# Antibody replacements against a Lactobacillaceae thioredoxin family protein

An arginine on a β-strand stood at the centre of the site on this target, a thioredoxin family protein from Lactobacillaceae. The binder was an antibody Fv. All structures and binding outcomes described here were computed, not measured.

Target sequence: MSTIDKTLTLINFENNWCAQCYTQRPIINKISHDFNSYLNVRVVNSDVHPEPAKKYNVYSAPSTILLRDGKIVEKITRFIDQSQLTTLIKYYL

Starting Fv: VH: QVQLQQWGAGLLKPSETLSLTCAVYGNSVSGYFWSWIRQPPGKGLEWIGEILVEGLIFYNPSLKSRVTMSVDTSKNQFSLKVSSVTAADTAVYFCARDENGKYELDVWGKGTTVTVSS VL: QSVLTQPPSASGTPGQRVSISCSGSSSNIGGRNVWWYQQLPGTAPKLLIFDNNKRPSGVPDRFSGSKSGTSASLAISGLRSEDEADYYCAAADARIDAAVFGTGTKVTVL

Predicted complex (target, then binder):
């Protein structure tokens, strides 16, 4: 049971027709595992829950946003590899 | 240790709005996803939805039209409303922490019994 | 509405092994981790197993979980009277992007 307050949230957007999401998903899972103490991670299927994508003006999948204190600090509307995503997360921690 | 204390009105008439509140101790409400789950008498668990403090909300599709959730960061609390209740909404309602945003409910409130009568 | 299927009951005598199945689909257990919750009479559920087979601190090692294909199982070895409770499996379901629970199993110690 963790008492650490997580300050950073990653939202990864998928949809039902996203081939690159198969490549992106293992990366998101590894990031979620490696940064679990500092980072909330949520994968959203925009065909099931369209409201988050509309809120953040996300039109494509895979897309990834980083939020800190409720504000977007990064918005990536393309595939992003693990090294690049790790660098961004560490910068905002 | 993290603790959740919950409260709200337990007896409602049909068509009223159910309103429940959960206070978070030992964590900031801003640090995690927060879930609501219900359990009708003698039945199993049903996930209602969850919220992150930034206003990112996910509802069970079967309940989506009637459910609203909110966070009050100044009080370190989160809340559930269910509109237009019927007898089918009679249940024990639990608040819980989702530790990892993947529905790992690791801390639970003690539950609030809600009865919808005529 | 998606639900994971469990037997309604299971029983054993003290010291025996009891197993509880949890049946799902490719959209939930087939692609996602499984959690198990123990609910003692009159109490809130408690996280018993996470990530298919891991135990939180304080959960005895006589509780074990496993997953294969679209099914999961909880085993209780060395059954004790305090294990008499309801047990629920749970997983995320990718089709509806929501948590789904099993139907629940009442374990009775004879």
């Amino acid at each position: 049971m963790s008492t650490i307050d997580k300050t950073l949230t990653l939202i990864n957007f998928e949809n039902n027709w996203c081939a690159q999401c198969y490549t992106q998903r293992p990366i998101i899972n590894k990031i979620s595992h490696d940064f679990n103490s500092y980072l909330n991670v949520r994968v959203v299927n925009s065909d099931v829950h369209p409201e988050p994508a509309k809120k953040y003006n996300v039109y494509s999948a895979p897309s990834t946003i980083l939020l800190r204190d409720g504000k977007i600090v990064e918005k990536i509307t393309r595939f992003i590899d693990q090294s690049q995503l790790t660098t961004l997360i560490k910068y905002y921690l | 240790q993290v603790q959740l204390q919950q409260w709200g009105a337990g007896l409602l008439k049909p068509s009223e709005t159910l309103s429940l509140t959960c206070a978070v101790y030992g964590n900031s409400v801003s640090g995690y996803f927060w879930s609501w789950i219900r359990q009708p008498p003698g039945k199993g668990l049903e996930w209602i939805g969850e919220i992150l403090v930034e206003g990112l909300i996910f509802y069970n599709p079967s309940l989506k039209s009637r459910v609203t959730m909110s966070v009050d960061t100044s009080k370190n609390q989160f809340s559930l409303k269910v509109s237009s209740v019927t007898a089918a909404d009679t249940a024990v309602y639990f608040c819980a922490r989702d530790e990892n945003g993947k529905y790992e409910l690791d801390v639970w409130g003690k539950g609030t019994t809600v009865t919808v009568s005529s | 509405q998606s639900v994971l299927t469990q037997p309604p009951s299971a029983s054993g005598t003290p010291g025996q092994r009891v197993s509880i199945s949890c049946s799902g689909s490719s959209s939930n257990i087939g692609g996602r981790n499984v959690w198990w919750y123990q609910q003692l009479p009159g109490t809130a559920p408690k996280l018993l197993i996470f990530d298919n087979n891991k135990r939180p601190s304080g959960v005895p090692d006589r509780f074990s979980g496993s997953k294969s294909g679209t099914s999961a199982s909880l085993a209780i070895s060395g059954l004790r009277s305090e294990d008499e409770a309801d047990y629920y499996c749970a997983a995320a379901d990718a089709r509806i992007d929501a948590a789904v629970f099993g139907t629940g199993t009442k374990v009775t110690v004879l």

H: and L: mark the heavy and light chains, and target residues have no prefix. Numbering is sequential along each chain and follows no antibody scheme.

At the start, that arginine, R42, formed salt bridges with H:E50 and L:D97 and lay against H:F33, H:F58 and H:Y103. CDR-H1 met the target's N-terminal loop, while CDR-H2 reached the helix carrying P52 and K55. Each mutant was compared with the baseline, the best design up to that point.

## H:L56K

H:L56K was predicted to diminish binding sharply. This CDR-H2 leucine had rested against I11 and P52, and with lysine the complex could not be modelled reliably. A charged group was probably a poor match for that nonpolar patch.

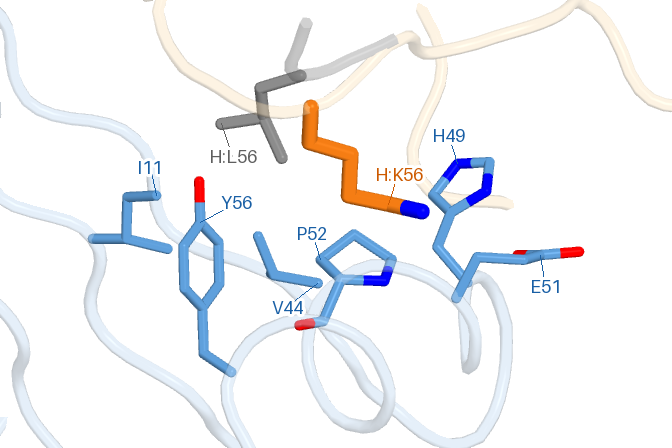
H:L56K overlaid on the baseline pose near I11 and P52, with the old side chain gray, the new one orange and target residues blue. Here and below, any dashes link polar atoms that lie close in one sampled model; the discussion ignores those that don't recur across predictions.

## H:F33W + L:D97Y

Together, H:F33W + L:D97Y were expected to reduce affinity greatly. H:F33 in CDR-H1 had touched N40 and R42. L:D97 in CDR-L3 had paired with R42, contacted V48 and hydrogen-bonded to H49 and the N45 backbone. No dependable pose emerged. Crowding or the lost charge could have been responsible, but the replacements were not separated.

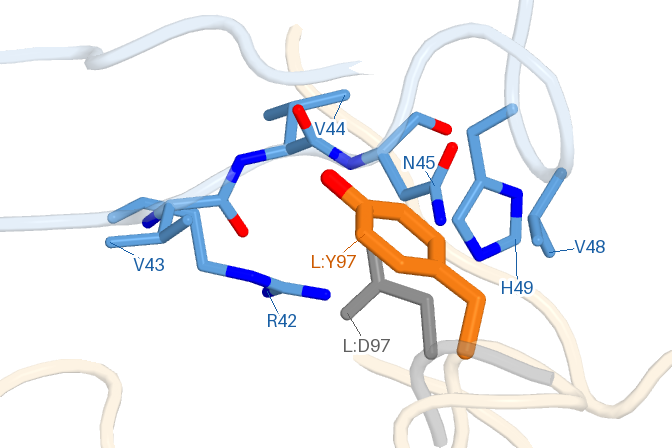
L:D97Y overlaid on the baseline pose beside R42, N45, V48 and H49.

## H:N27F + L:D97S

The mutant H:N27F + L:D97S was predicted to diminish binding. In CDR-H1, phenylalanine exchanged hydrogen bonds to D5 and the T3 backbone for packing against T3 and I4. The serine kept only a bond from its backbone to H49. R42 gained H:D98 and H:G101 as partners but lost its hydrogen bond to H:Y103, and the new contacts apparently did not compensate.

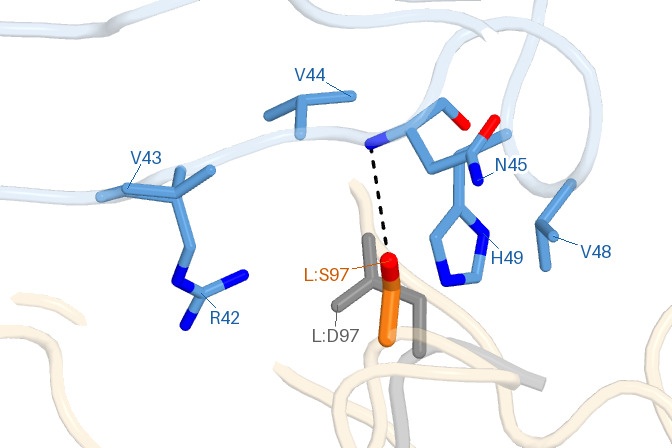
L:D97S with R42, N45, V48 and H49.

## H:F33Y

Affinity was expected to fall steeply with H:F33Y. The replacement added only a hydroxyl to the ring beside N40 and R42, yet left the antibody without a convincing placement. The ring may have occupied a snug space with no room or partner for a polar tip.

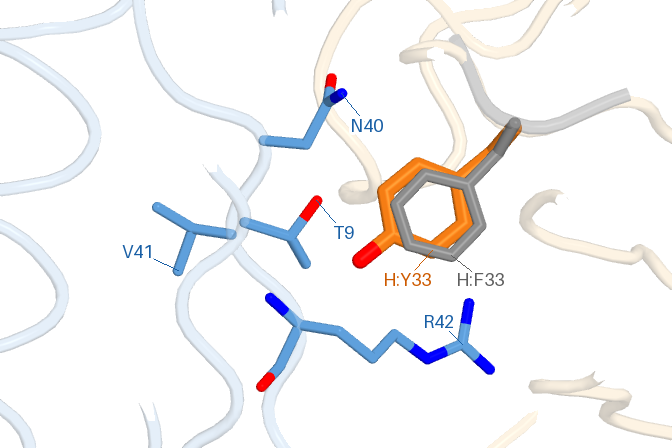
H:F33Y with T9, N40, V41 and R42.

## H:N27G + H:F58I

H:N27G + H:F58I was expected to reduce affinity. Glycine made no stable contact in place of the bonds to T3 and D5, and nearby H:S28 and H:Y32 also lost hydrogen bonds. In CDR-H2, H:F58 had spanned R42, V44, H49 and P52, whereas isoleucine reached only R42 and H49. Either loss could have mattered.

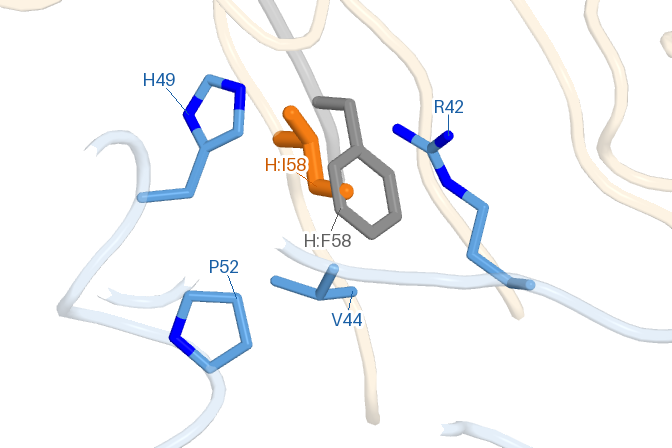
H:F58I with R42, V44, H49 and P52.

## H:F58M + H:R97L

Combining H:F58M + H:R97L was predicted to diminish binding severely. Methionine replaced the flat ring with a flexible chain, and leucine removed the CDR-H3 side chain that had hydrogen-bonded to the S2 backbone. The resulting model was too uncertain to show new contacts or apportion the loss.

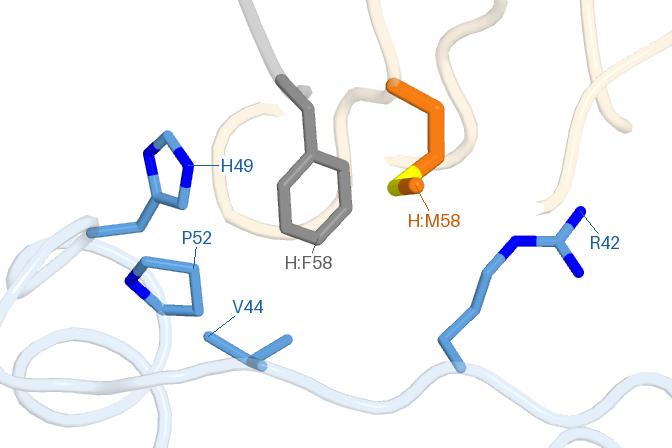
H:F58M with R42, V44, H49 and P52.

## H:G55D

H:G55D was predicted to boost binding and entered the baseline. This CDR-H2 glycine had only grazed the target's K55, while aspartate lay against it and formed a salt bridge. R42 also engaged H:D98 and the H:G101 backbone, giving up its bridge to L:D97. The gain may have come from the new charge pair, this rearrangement or both.

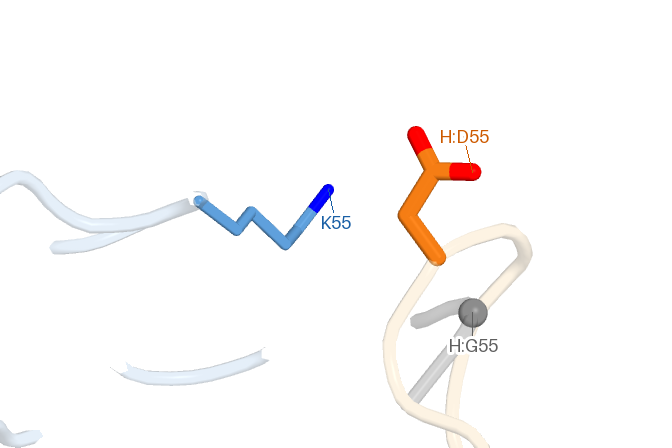
H:G55D beside the target's K55.

## L:D97H

A large reduction in affinity was expected from L:D97H. Histidine still touched V48 and H49, but lost the hydrogen bond to the N45 backbone. The main-chain bond between H:N100 and V41 also disappeared. As the tyrosine-containing mutant had suggested, a bulky ring may have suited this position poorly.

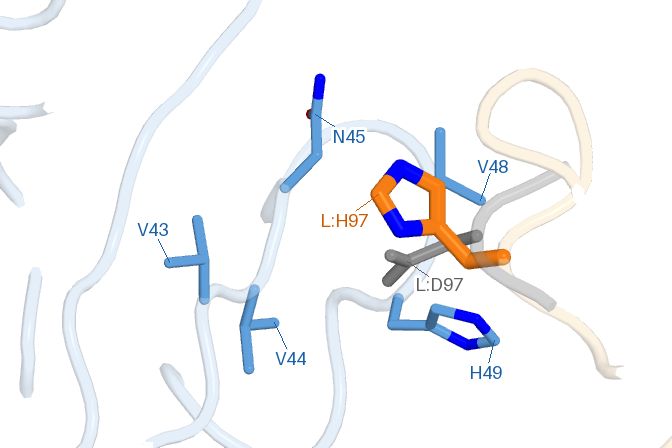
L:D97H with N45, V48 and H49.

## H:F58S

H:F58S was expected to reduce affinity. Serine hydrogen-bonded to R42 but gave up the ring's packing across R42, V44, H49 and P52. A small polar group seemed a poor substitute for covering that surface.

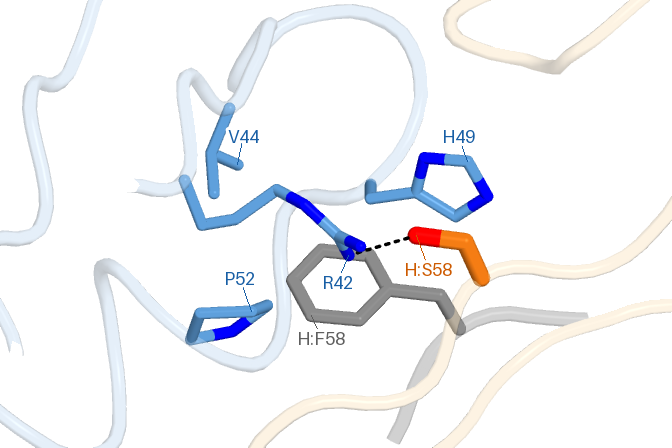
H:F58S with R42, V44, H49 and P52.

## H:E50R

The charge reversal H:E50R was predicted to diminish binding drastically. The CDR-H2 glutamate had formed a salt bridge with R42, and the mutant yielded no trustworthy complex. A longer, positive side chain probably repelled or crowded the target arginine.

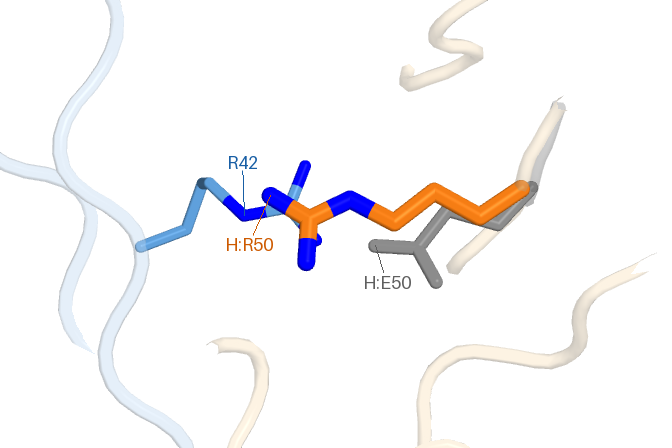
H:E50R overlaid on the baseline pose beside R42.

## H:F58Q

With H:F58Q, binding was predicted to diminish. Glutamine hydrogen-bonded to R42 and stayed against R42 and H49, but missed V44 and P52. New hydrogen bonds elsewhere, to N36 and H33, did not offset the loss, which suggested that the nonpolar end of the patch mattered.

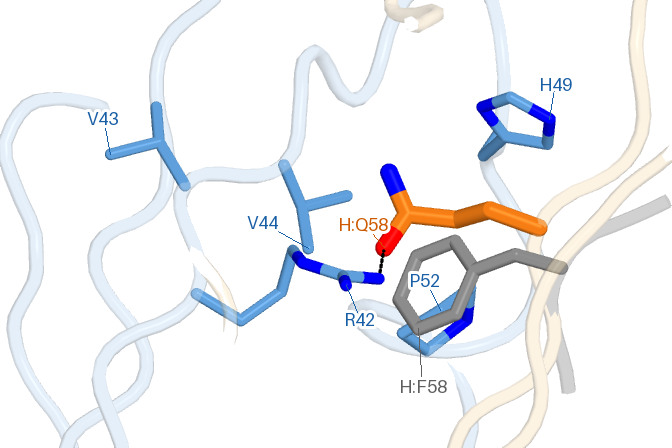
H:F58Q with R42, V44, H49 and P52.

## H:G31S + L:A94N

H:G31S + L:A94N was expected to enhance affinity, and both replacements were carried forward. The CDR-H1 serine kept glycine's main-chain bond to N40, settled against D5 and K6, and hydrogen-bonded to the K6 backbone. In CDR-L3, alanine's glancing contact with N45 became a hydrogen bond from the asparagine's backbone. Neither was tried alone, so the credit could not be divided.

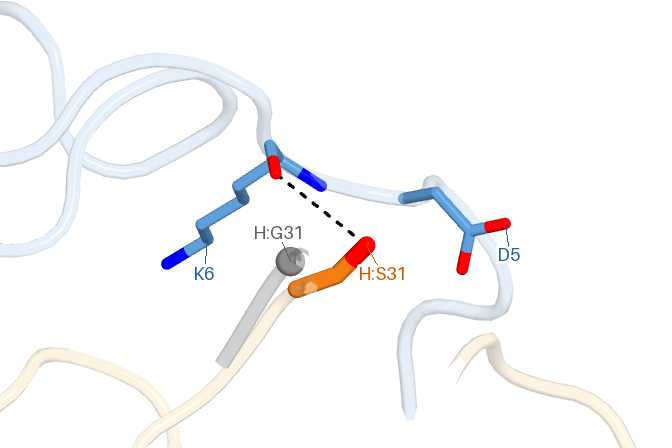
H:G31S with D5 and K6.

## H:N100D

H:N100D was predicted to diminish binding. This CDR-H3 position kept its backbone pairing with V41, although H:E54 lost a main-chain bond to K55. The added charge may have been unfavorable, but the contacts offered no clear explanation.

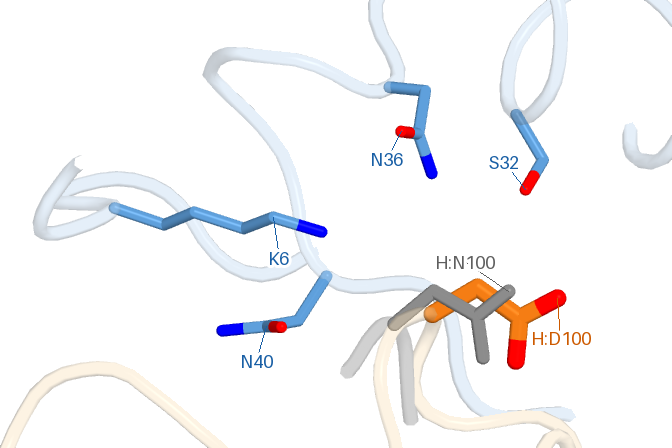
H:N100D with K6, S32, N36 and N40.

## H:N100S

Affinity was expected to stay about level with H:N100S, and the baseline kept its asparagine. The V41 pairing persisted, and the H:D55 salt bridge to K55, which came and went between models, reappeared. H:E54 lost its bond to K55 here too, so that loss alone was unlikely to explain the aspartate result.

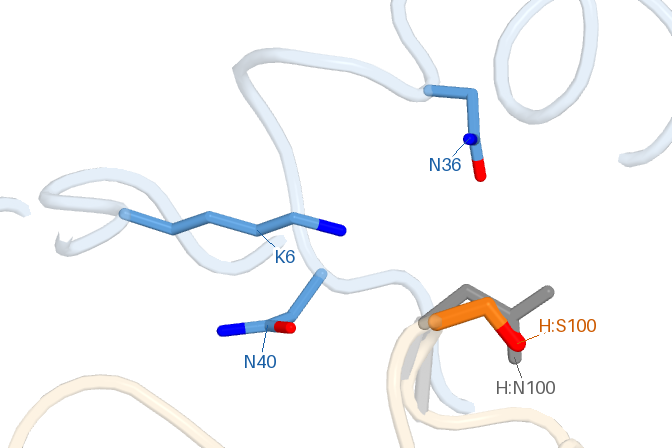
H:N100S with K6, N36 and N40.

## H:F58P + L:N94R

The pair H:F58P + L:N94R was expected to reduce affinity. Proline retained only the ring's contact with H49. The arginine kept the backbone bond to N45 and formed a salt bridge with E14, but came close to the similarly charged R25. Lost packing and repulsion were both plausible causes.

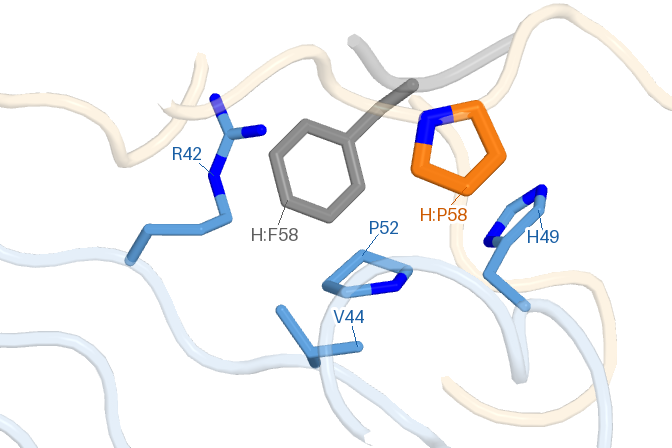
H:F58P with R42, V44, H49 and P52.

## H:F58W

H:F58W was predicted to boost binding and became the baseline. Tryptophan preserved the packing across R42, V44, H49 and P52 and added a hydrogen bond to H49, as did the neighbouring H:I57 backbone. H:L56 exchanged I11 for K55, and H:E54 lost its contacts. Unlike serine or glutamine, the indole supplied a polar bond without sacrificing coverage, which probably explained the gain.

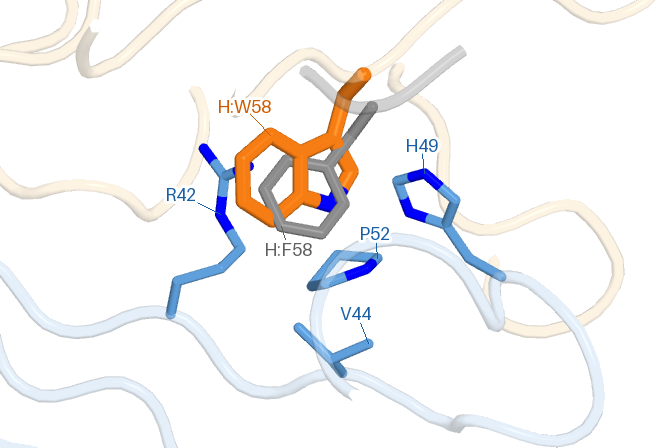
H:F58W with R42, V44, H49 and P52.

## H:G31S + H:G55D + H:F58W + L:A94N

The best design overall carried these four replacements, which together were expected to enhance affinity greatly over the start. Its interface was modelled with confidence, although H:D55 and L:N94 showed no steady target contact in that model.

Final Fv: VH: QVQLQQWGAGLLKPSETLSLTCAVYGNSVSSYFWSWIRQPPGKGLEWIGEILVEDLIWYNPSLKSRVTMSVDTSKNQFSLKVSSVTAADTAVYFCARDENGKYELDVWGKGTTVTVSS VL: QSVLTQPPSASGTPGQRVSISCSGSSSNIGGRNVWWYQQLPGTAPKLLIFDNNKRPSGVPDRFSGSKSGTSASLAISGLRSEDEADYYCAAADNRIDAAVFGTGTKVTVL

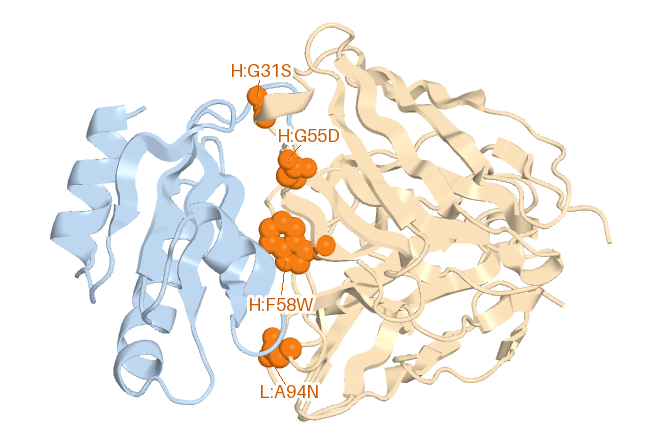
The whole final complex, with the target pale blue, the antibody pale orange and the side chains that differ from the start as orange spheres.

## What the target wanted from a binder

The predictions favored acidic and aromatic side chains around R42: H:E50 and H:D98 for salt bridges, with H:F33 and H:Y103 alongside. Heavy position 58 did best with a broad aromatic reaching V44 and P52, especially tryptophan, which also bonded to H49. Toward the helix, the models preferred nonpolar H:L56 next to acidic H:D55. Small polar side chains served at the loops, with H:N27 and H:S31 along T3 to K6 and L:D97 at H49. Heavy position 100 paired with V41 through its backbone and accepted asparagine or serine.

The replacements to avoid, by these predictions, were positive charges at heavy positions 50 and 56, rings larger than phenylalanine at heavy 33, nonaromatic residues at heavy 58, aspartate at heavy 100 and bulky rings at light 97.